Interviewer: How does a small helical protein cover exposed aromatic and aliphatic side chains while also satisfying the lysines, arginines and backbone groups around them? That is the problem at this site on a lipocalin/cytosolic fatty-acid binding domain-containing protein from the Bacteroidota/Chlorobiota group.

The target sequence is MLLLFITTNVNAQELQPVYSVNLNLYAGTWYEIASFPKRFQKNCEYTTANYTITSKGYMLVENRCTKNKKLFYIKGKAFSKKNSGNAKLKVQFLWPFRTKYWIIDLAQDYSYAVVSHPNKKSLWILSRTSTINEEVYQEILSQLKEKGFDINKLKKTKQI

The starting 64-residue minibinder is EIKDRLYERFEEIVEDPDDDEFELALELLASIVDLTAEDMEDPEERREFMSEFDEVRRELRRRR

Predicted structure:
């Protein structure tokens, strides 16, 4: 019986990122479909994240949103943790601090991604398009619930 | 030193803001602070970091 590693439970376990991510395919623009909102992000509209690969060992990050009809940008850097298959990133918005950014679900065609902090208190659902098929969205939510996220905390982001 | 970096970040977010832009820029800075603090497992370190931010916020408001 030891074979099972004993995993008991239910999602009380540690969160697992996807096995591997091709950062060349992950780069570019993502629309935020839903998130656990933070202070500023609450009521942000048209929120996007852009990742640009550099030759310096990191991606440039540019997050933008519109709030009260004004456009705001947050710039940063994303670094991949060695031996994580590029699925565990760290994002630096305030040098020298880096915060964990784990890609925990990713479509085979890179049409959507789900990103979280391993403590499960930050969550983003991202899409290459400003909308996402509802059936796909519901499947993403079902997987998140199985992973122990409180999906009732998600707020859909207004996009175009 | 943390405070200096927070001032620099604020200046990157907004230049010559009106009152509404100023408050939104402070909220944005607060969100950066919240995300950064999420990785601070030591409660004392996290409290000091948040205290530094509170000081920066108060000083930015005072200079208005």
């Amino acid at each position: 019986m030891l074979l099972l590693f004993i995993t008991t439970n239910v999602n009380a376990q540690e969160l697992q990122p996807v096995y591997s991510v091709n950062l060349n395919l992950y780069a570019g623009t993502w629309y935020e479909i839903a998130s656990f909102p933070k202070r500023f992000q609450k009521n942000c509209e048209y929120t996007t994240a852009n990742y640009t690969i550099t030759s310096k060992g990191y991606m440039l990050v540019e997050n933008r949103c519109t709030k009260n009809k004004k456009l705001f940008y947050i710039k940063g850097k994303a670094f991949s943790k060695k031996n994580s298959g590029n699925a565990k990133l760290k994002v630096q918005f305030l040098w020298p601090f880096r915060t964990k950014y784990w890609i925990i679900d990713l479509a085979q065609d890179y049409s959507y991604a789900v990103v979280s902090h391993p403590n499960k208190k930050s969550l983003w659902i991202l899409s290459r398009t400003s909308t996402i098929n509802e059936e796909v969205y519901q499947e993403i939510l079902s997987q998140l619930k199985e992973k122990g996220f409180d999906i009732n905390k998600l707020k859909k982001t207004k996009q175009i | 030193e943390i405070k200096d970096r927070l001032y620099e970040r604020f200046e990157e977010i907004v230049e010559d803001p009106d009152d509404d832009e100023f408050e939104l820029a402070l909220e944005l800075l607060a969100s950066i602070v919240d995300l950064t603090a999420e990785d601070m497992e030591d409660p004392e370190e996290r409290r000091e970091f948040m205290s530094e931010f509170d000081e920066v916020r108060r000083e930015l408001r005072r200079r208005r």

Designer: The binder's second helix supplies most of the interface, with support from the first and third. Each trial is compared with the parent, the best design so far. All structures and outcomes here come from a structural model, so they are plausible predictions that no measurement has confirmed.

Interviewer: What does Arg5→Leu do in the first helix?

Designer: Predicted binding is reduced. Leucine lies against target Trp95, as arginine does, but binder Ser31 loses its hydrogen bond to target Gln41. Arginine's long chain and flat, positive tip may suit the indole ring better.

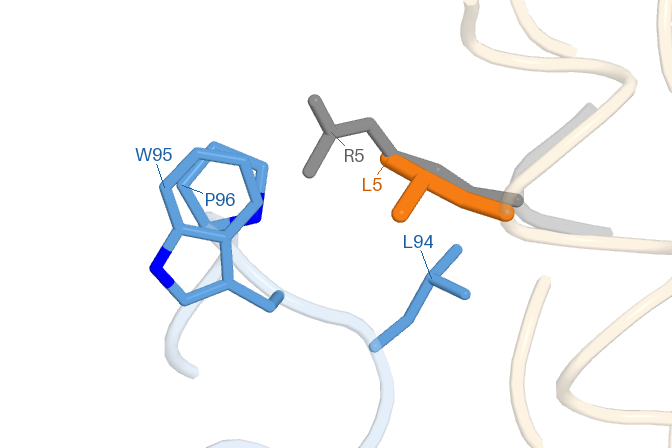
Arg5→Leu near target Leu94, Trp95 and Pro96, with the old side chain gray, the new one orange and target residues blue. Only one of the repeated predictions is pictured each time, with dashes for its possible hydrogen bonds; a bond that most other predictions lack is treated as absent in the text.

Interviewer: And Glu21→Arg, in the second helix?

Designer: It scores below the parent. Glutamate forms a salt bridge with target Lys70, whereas arginine finds no lasting partner. The binder shifts, and its Glu27 and Leu28 come away from target Phe40. Replacing an attraction with like charges is a likely cause.

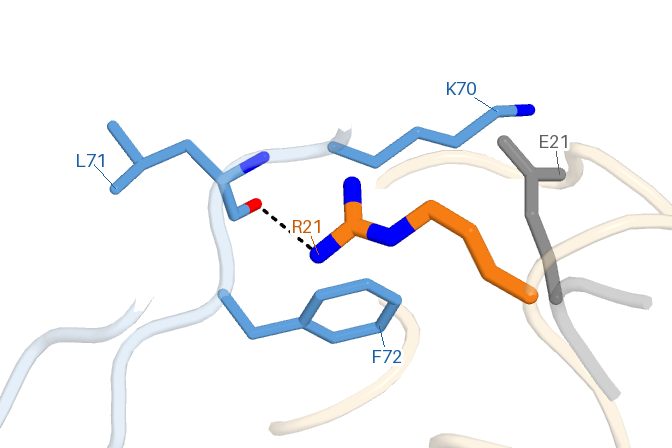
Glu21→Arg with target Lys70, Leu71 and Phe72.

Interviewer: What about Asp39→Trp, at the end of that helix?

Designer: That is expected to hurt badly. Aspartate hydrogen-bonds to target His117 and the backbone of target Lys100, and pairs with that lysine's charge. With tryptophan, the binder cannot be placed reliably. The ring is probably too bulky for this polar spot.

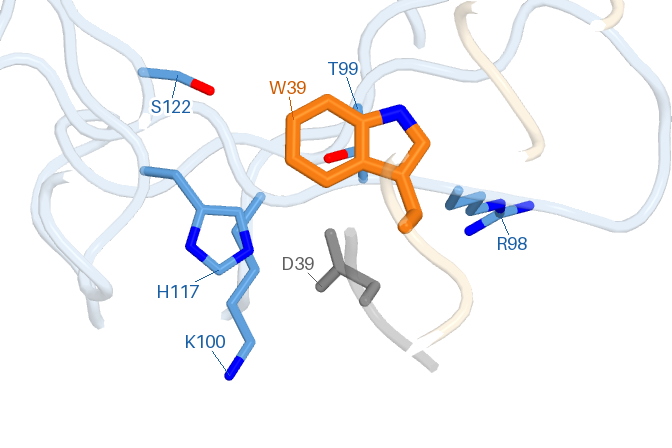
Asp39→Trp with target Thr99, Lys100 and His117.

Interviewer: How does Asp39→Asn fare?

Designer: It is predicted to diminish binding. Asparagine keeps both hydrogen bonds but gives up the salt bridge to target Lys100 and the packing against target His117. The charge appears useful in this parent.

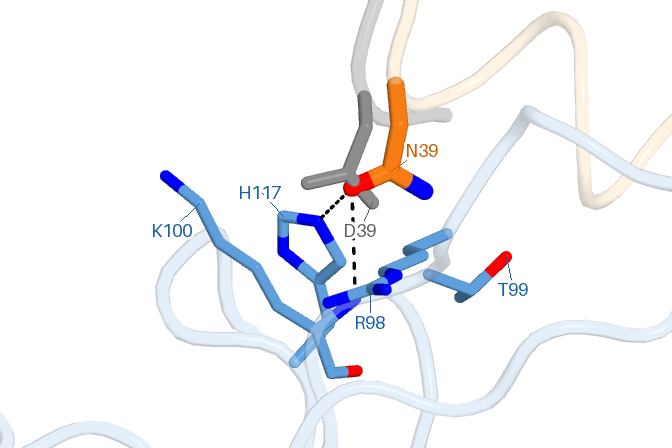
Asp39→Asn beside target Thr99, Lys100 and His117.

Interviewer: What happens with Arg5→Ile and Glu38→Asn together?

Designer: Predicted binding is greatly reduced, and no dependable arrangement of the complex emerges. In the parent, binder Arg5 rests on target Trp95, while Glu38, in the second helix, pairs with target Lys38 and hydrogen-bonds to target Ser122. Both ends of the interface may suffer, but the two effects cannot be separated.

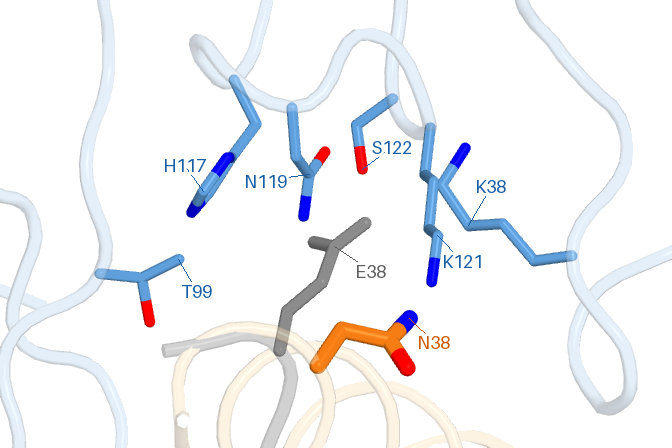
Glu38→Asn with target Lys38, His117 and Ser122.

Interviewer: And Arg5→Glu alone?

Designer: This scores below the parent. Contact with target Trp95 persists and binder Ile32 reaches target Leu94, but binder Arg9 loses its hydrogen bonds to the target backbone at Lys75 and Phe93. Since leucine also falls short, simply touching the tryptophan seems insufficient.

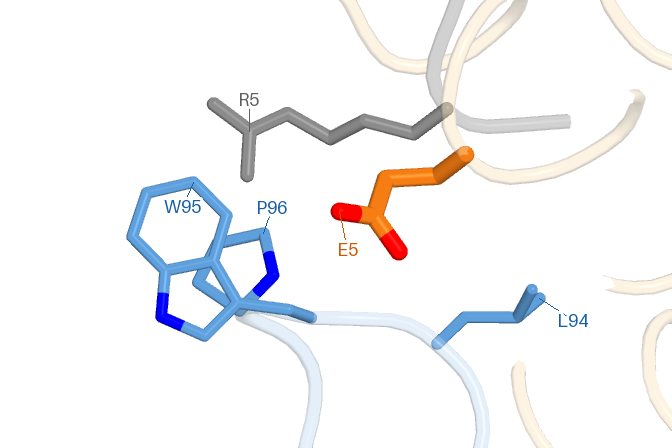
Arg5→Glu near target Leu94, Trp95 and Pro96.

Interviewer: What of Ile2→Val, near the amino terminus?

Designer: Predicted binding is essentially unchanged. Both branched side chains meet target Phe97, so the extra carbon seems dispensable. The starting design remains the parent.

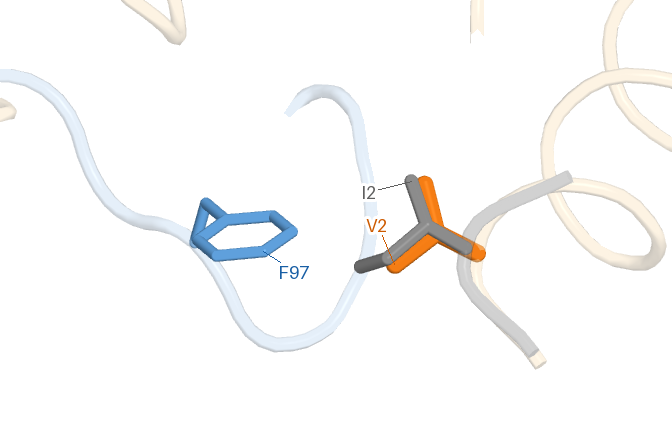
Ile2→Val beside target Phe97.

Interviewer: In the third helix, what does Phe49→Asp do?

Designer: It scores far below the parent. Phenylalanine covers target Leu94 and Phe97, and with aspartate the binder's placement becomes uncertain. Burying a carboxylate against that greasy loop would be costly, which may explain the drop.

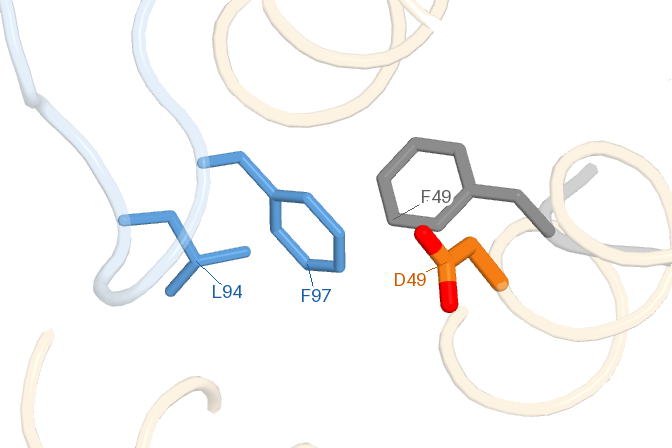
Phe49→Asp with target Leu94 and Phe97.

Interviewer: How about Thr36→Ile, in the second helix?

Designer: Predicted binding is improved, and this becomes the parent. Threonine touches only target Phe97, while isoleucine also reaches target Leu94. Elsewhere, binder Ile13 meets target Ile74. Fuller hydrophobic coverage apparently outweighs the losses, which include the salt bridge from binder Asp39 to target Lys100.

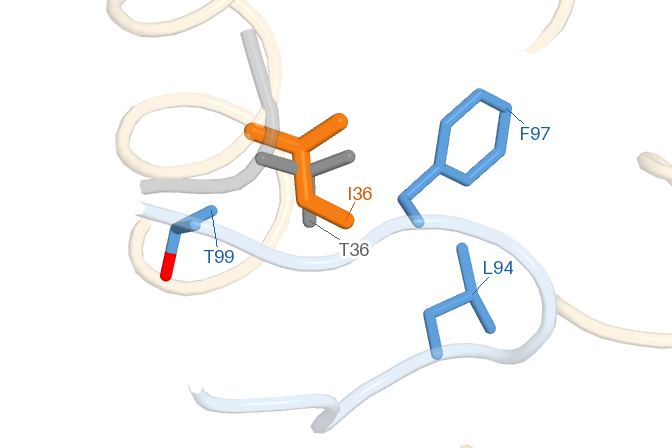
Thr36→Ile with target Leu94, Phe97 and Thr99.

Interviewer: And Glu27→Tyr with Leu35→Thr, on the same helix?

Designer: The pair scores about level with the parent and is not kept. Tyrosine trades a salt bridge with target Lys67 for broad contact from target Phe40 to Cys44. Threonine gives up leucine's contact with target Phe93 and hydrogen-bonds to target Lys38. Gains and losses may cancel, so touching more residues need not mean better predicted binding.

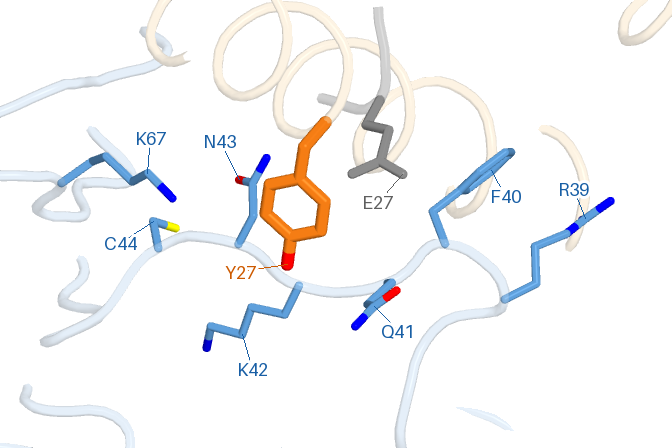
Glu27→Tyr with target Arg39 through Cys44 and Lys67.

Interviewer: What comes of Leu28→Gln with Ala30→Gly, midway along that helix?

Designer: Together they are predicted to boost binding, and both carry forward. Leucine leans on target Phe40, whereas glutamine hydrogen-bonds to target Gln41 and nestles against target Cys65, Phe72 and Ile74. Glycine drops alanine's contact with target Arg39 and only grazes Phe40. An amide that finds a polar partner amid hydrophobic packing is an appealing explanation, though neither substitution is tested alone.

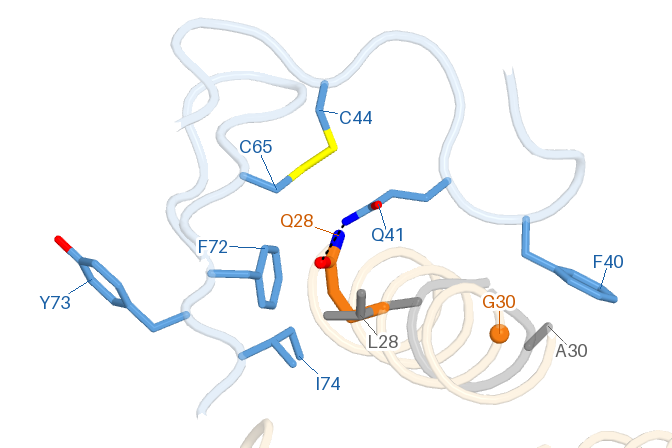
Leu28→Gln and Ala30→Gly with target Phe40, Gln41, Cys65, Phe72 and Ile74.

Interviewer: What does Leu24→Asn do, one turn earlier?

Designer: It is expected to hurt. Leucine spans target Lys67, Lys70 and Phe72, but asparagine retains only the phenylalanine. Lysines have long hydrocarbon stems, which probably make this patch more hydrophobic than its charges suggest.

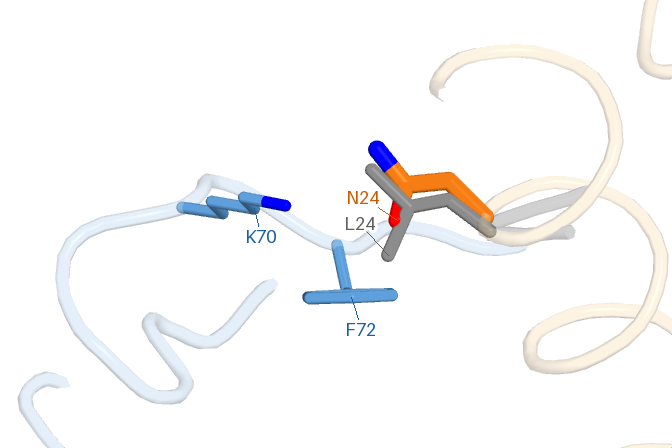
Leu24→Asn near target Lys70 and Phe72, with the old binder overlaid on the new pose.

Interviewer: And Leu24→Met combined with Ile32→Glu?

Designer: Predicted binding is sharply reduced. Methionine leaves target Lys70 but adds target Cys44 and Cys65. Further along the helix, glutamate keeps isoleucine's contact with target Phe93 but loses target Ile74, and binder Gln28 sheds some packing. I suspect the charge among hydrophobic residues, although methionine could contribute.

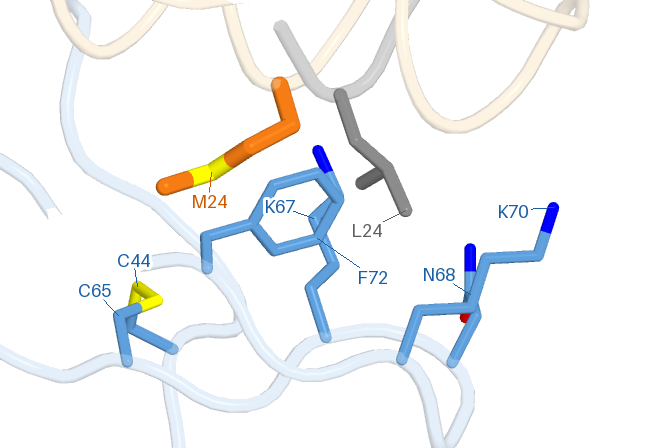
Leu24→Met with target Cys44, Cys65, Lys67 and Phe72.

Interviewer: How does Arg57→Tyr fare in the third helix?

Designer: It scores about the same, so arginine stays. In this parent, arginine lies against target Phe40, which tyrosine merely brushes. Binder Ser31 gains a hydrogen bond to target Gln41 while binder Ile13 loses target Ile74, so small changes may offset one another.

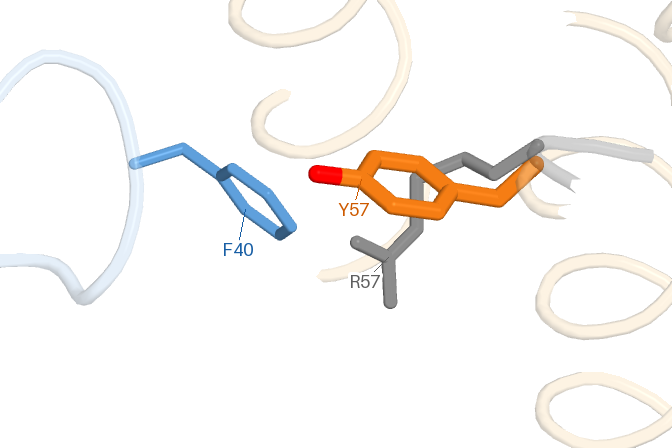
Arg57→Tyr beside target Phe40.

Interviewer: What about Asp34→Glu with Glu38→Asp, in the second helix?

Designer: The pair is expected to help, and gives the new parent. At position 34, a salt bridge to target Arg39 gives way to hydrogen bonds with the backbone of target Arg39 and Phe40, plus packing along that loop. The shorter Asp38 keeps the salt bridge to target Lys38, releases target Lys121 and Ser122, and bonds through its own backbone to target Asn119. Net charge is constant, so reach probably matters, but the credit belongs to the pair.

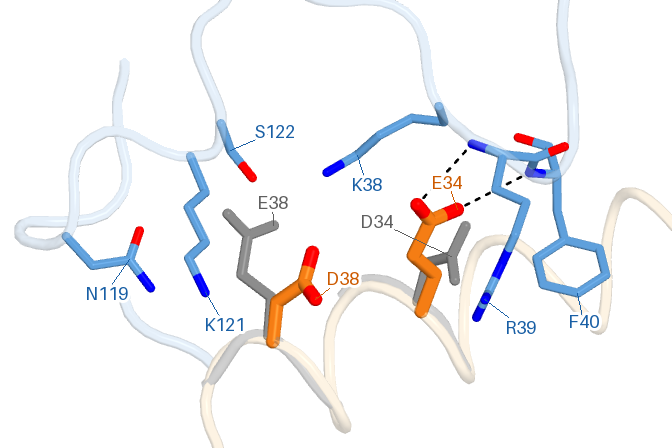
Asp34→Glu and Glu38→Asp with target Lys38, Arg39, Phe40, Asn119 and Ser122.

Interviewer: Back in the first helix, what does Arg9→Lys do?

Designer: It scores above the parent and is adopted. Both side chains hydrogen-bond to the backbone of target Lys75 and Phe93 and rest against target Leu94. The contacts do not explain the gain.

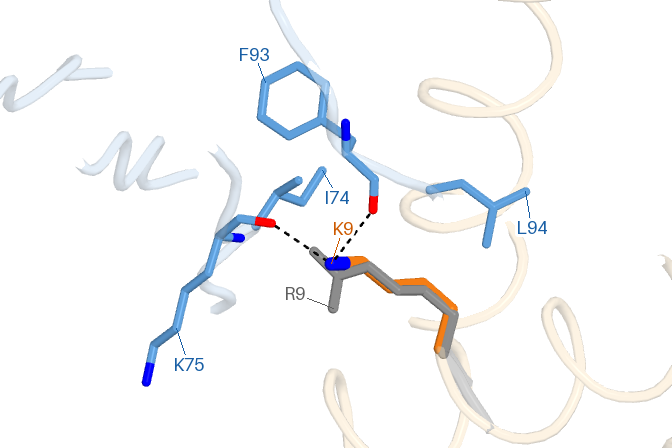
Arg9→Lys with target Lys75, Phe93 and Leu94.

Interviewer: And Lys9→Gln?

Designer: That is predicted to diminish binding. Glutamine still touches target Leu94, but the hydrogen bonds to the backbone disappear. A long, positive donor seems better able to reach and satisfy those carbonyl oxygens.

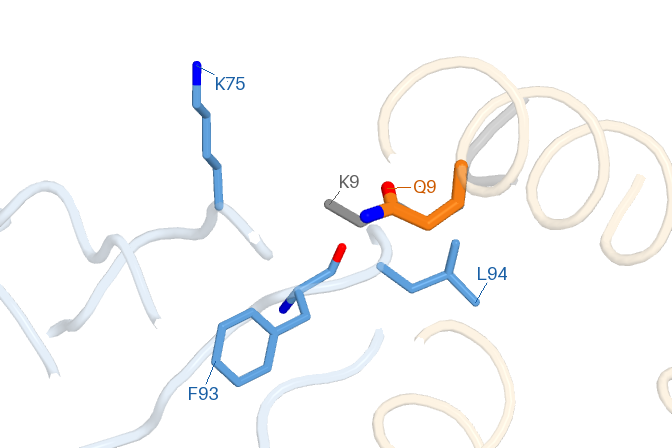
Lys9→Gln near target Lys75, Phe93 and Leu94.

Interviewer: What happens with Glu34→Ile?

Designer: Predicted binding is about unchanged, and glutamate stays. Isoleucine lies along target Lys38, Arg39 and Phe40 without glutamate's hydrogen bonds to the backbone. Either those bonds add little, or nonpolar packing makes up for them.

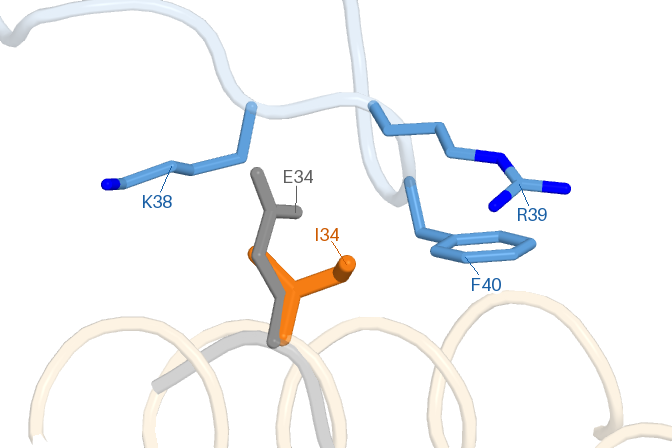
Glu34→Ile with target Lys38, Arg39 and Phe40.

Interviewer: And Asp39→Ser?

Designer: It scores level with the parent and is not adopted. Serine keeps the hydrogen bond to target His117 but loses target Thr99 and Lys100, while binder Leu35 picks up the Thr99 contact. This parent already lacks the salt bridge to target Lys100, which may be why removing the charge is tolerated here, unlike in the asparagine trial.

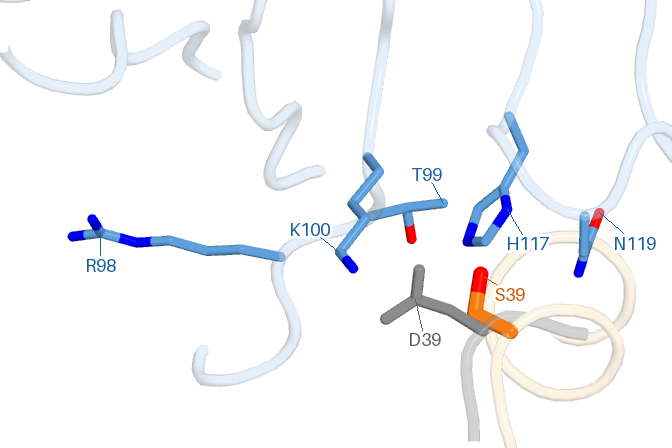
Asp39→Ser with target Thr99, Lys100 and His117.

Interviewer: Which design comes out best overall?

Designer: The one carrying Arg9→Lys, Leu28→Gln, Ala30→Gly, Asp34→Glu, Thr36→Ile and Glu38→Asp. It scores far above the start, and its interface is modelled with confidence.

Its sequence is EIKDRLYEKFEEIVEDPDDDEFELALEQLGSIVELIADDMEDPEERREFMSEFDEVRRELRRRR

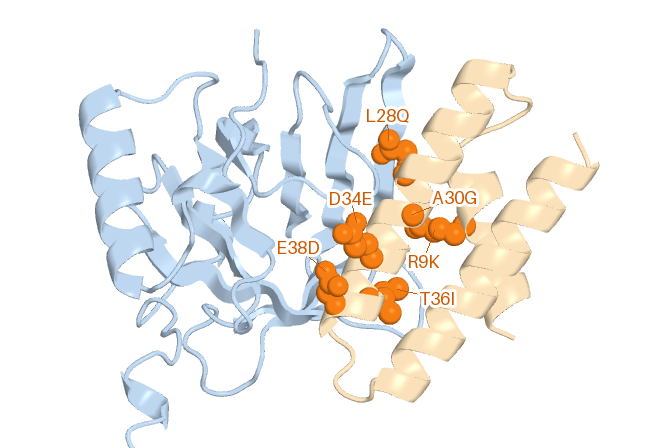
The whole final complex, with the target pale blue, the binder pale orange and side chains that differ from the start as orange spheres.

Interviewer: So what does this target want from a binder?

Designer: The predictions favor hydrophobic cover for target Ile74, Phe93, Leu94 and Phe97, supplied by binder residues including Ile32, Ile36 and Phe49. They also favor binder Leu24 against target Phe72 and the nearby lysine stems.

Around that cover, they favor well-placed polar groups. Binder position 9 wants a positive donor for the target backbone, with lysine ahead of arginine. Binder Arg5 suits target Trp95, and binder Glu21 complements target Lys70. Binder Gln28 with Gly30, and Glu34 with Asp38, are favored as pairs. Position 39 appears to suit a small partner for target His117, with the value of its charge depending on the parent. There is some latitude at binder positions 2, 34 and 57.

The predictions argue against acids facing the hydrophobic patch, most clearly at binder position 49 and possibly at 32. They also discourage a positive charge at 21, a bulky ring at 39, leucine or glutamate at 5, and neutral amides at 9 or 24.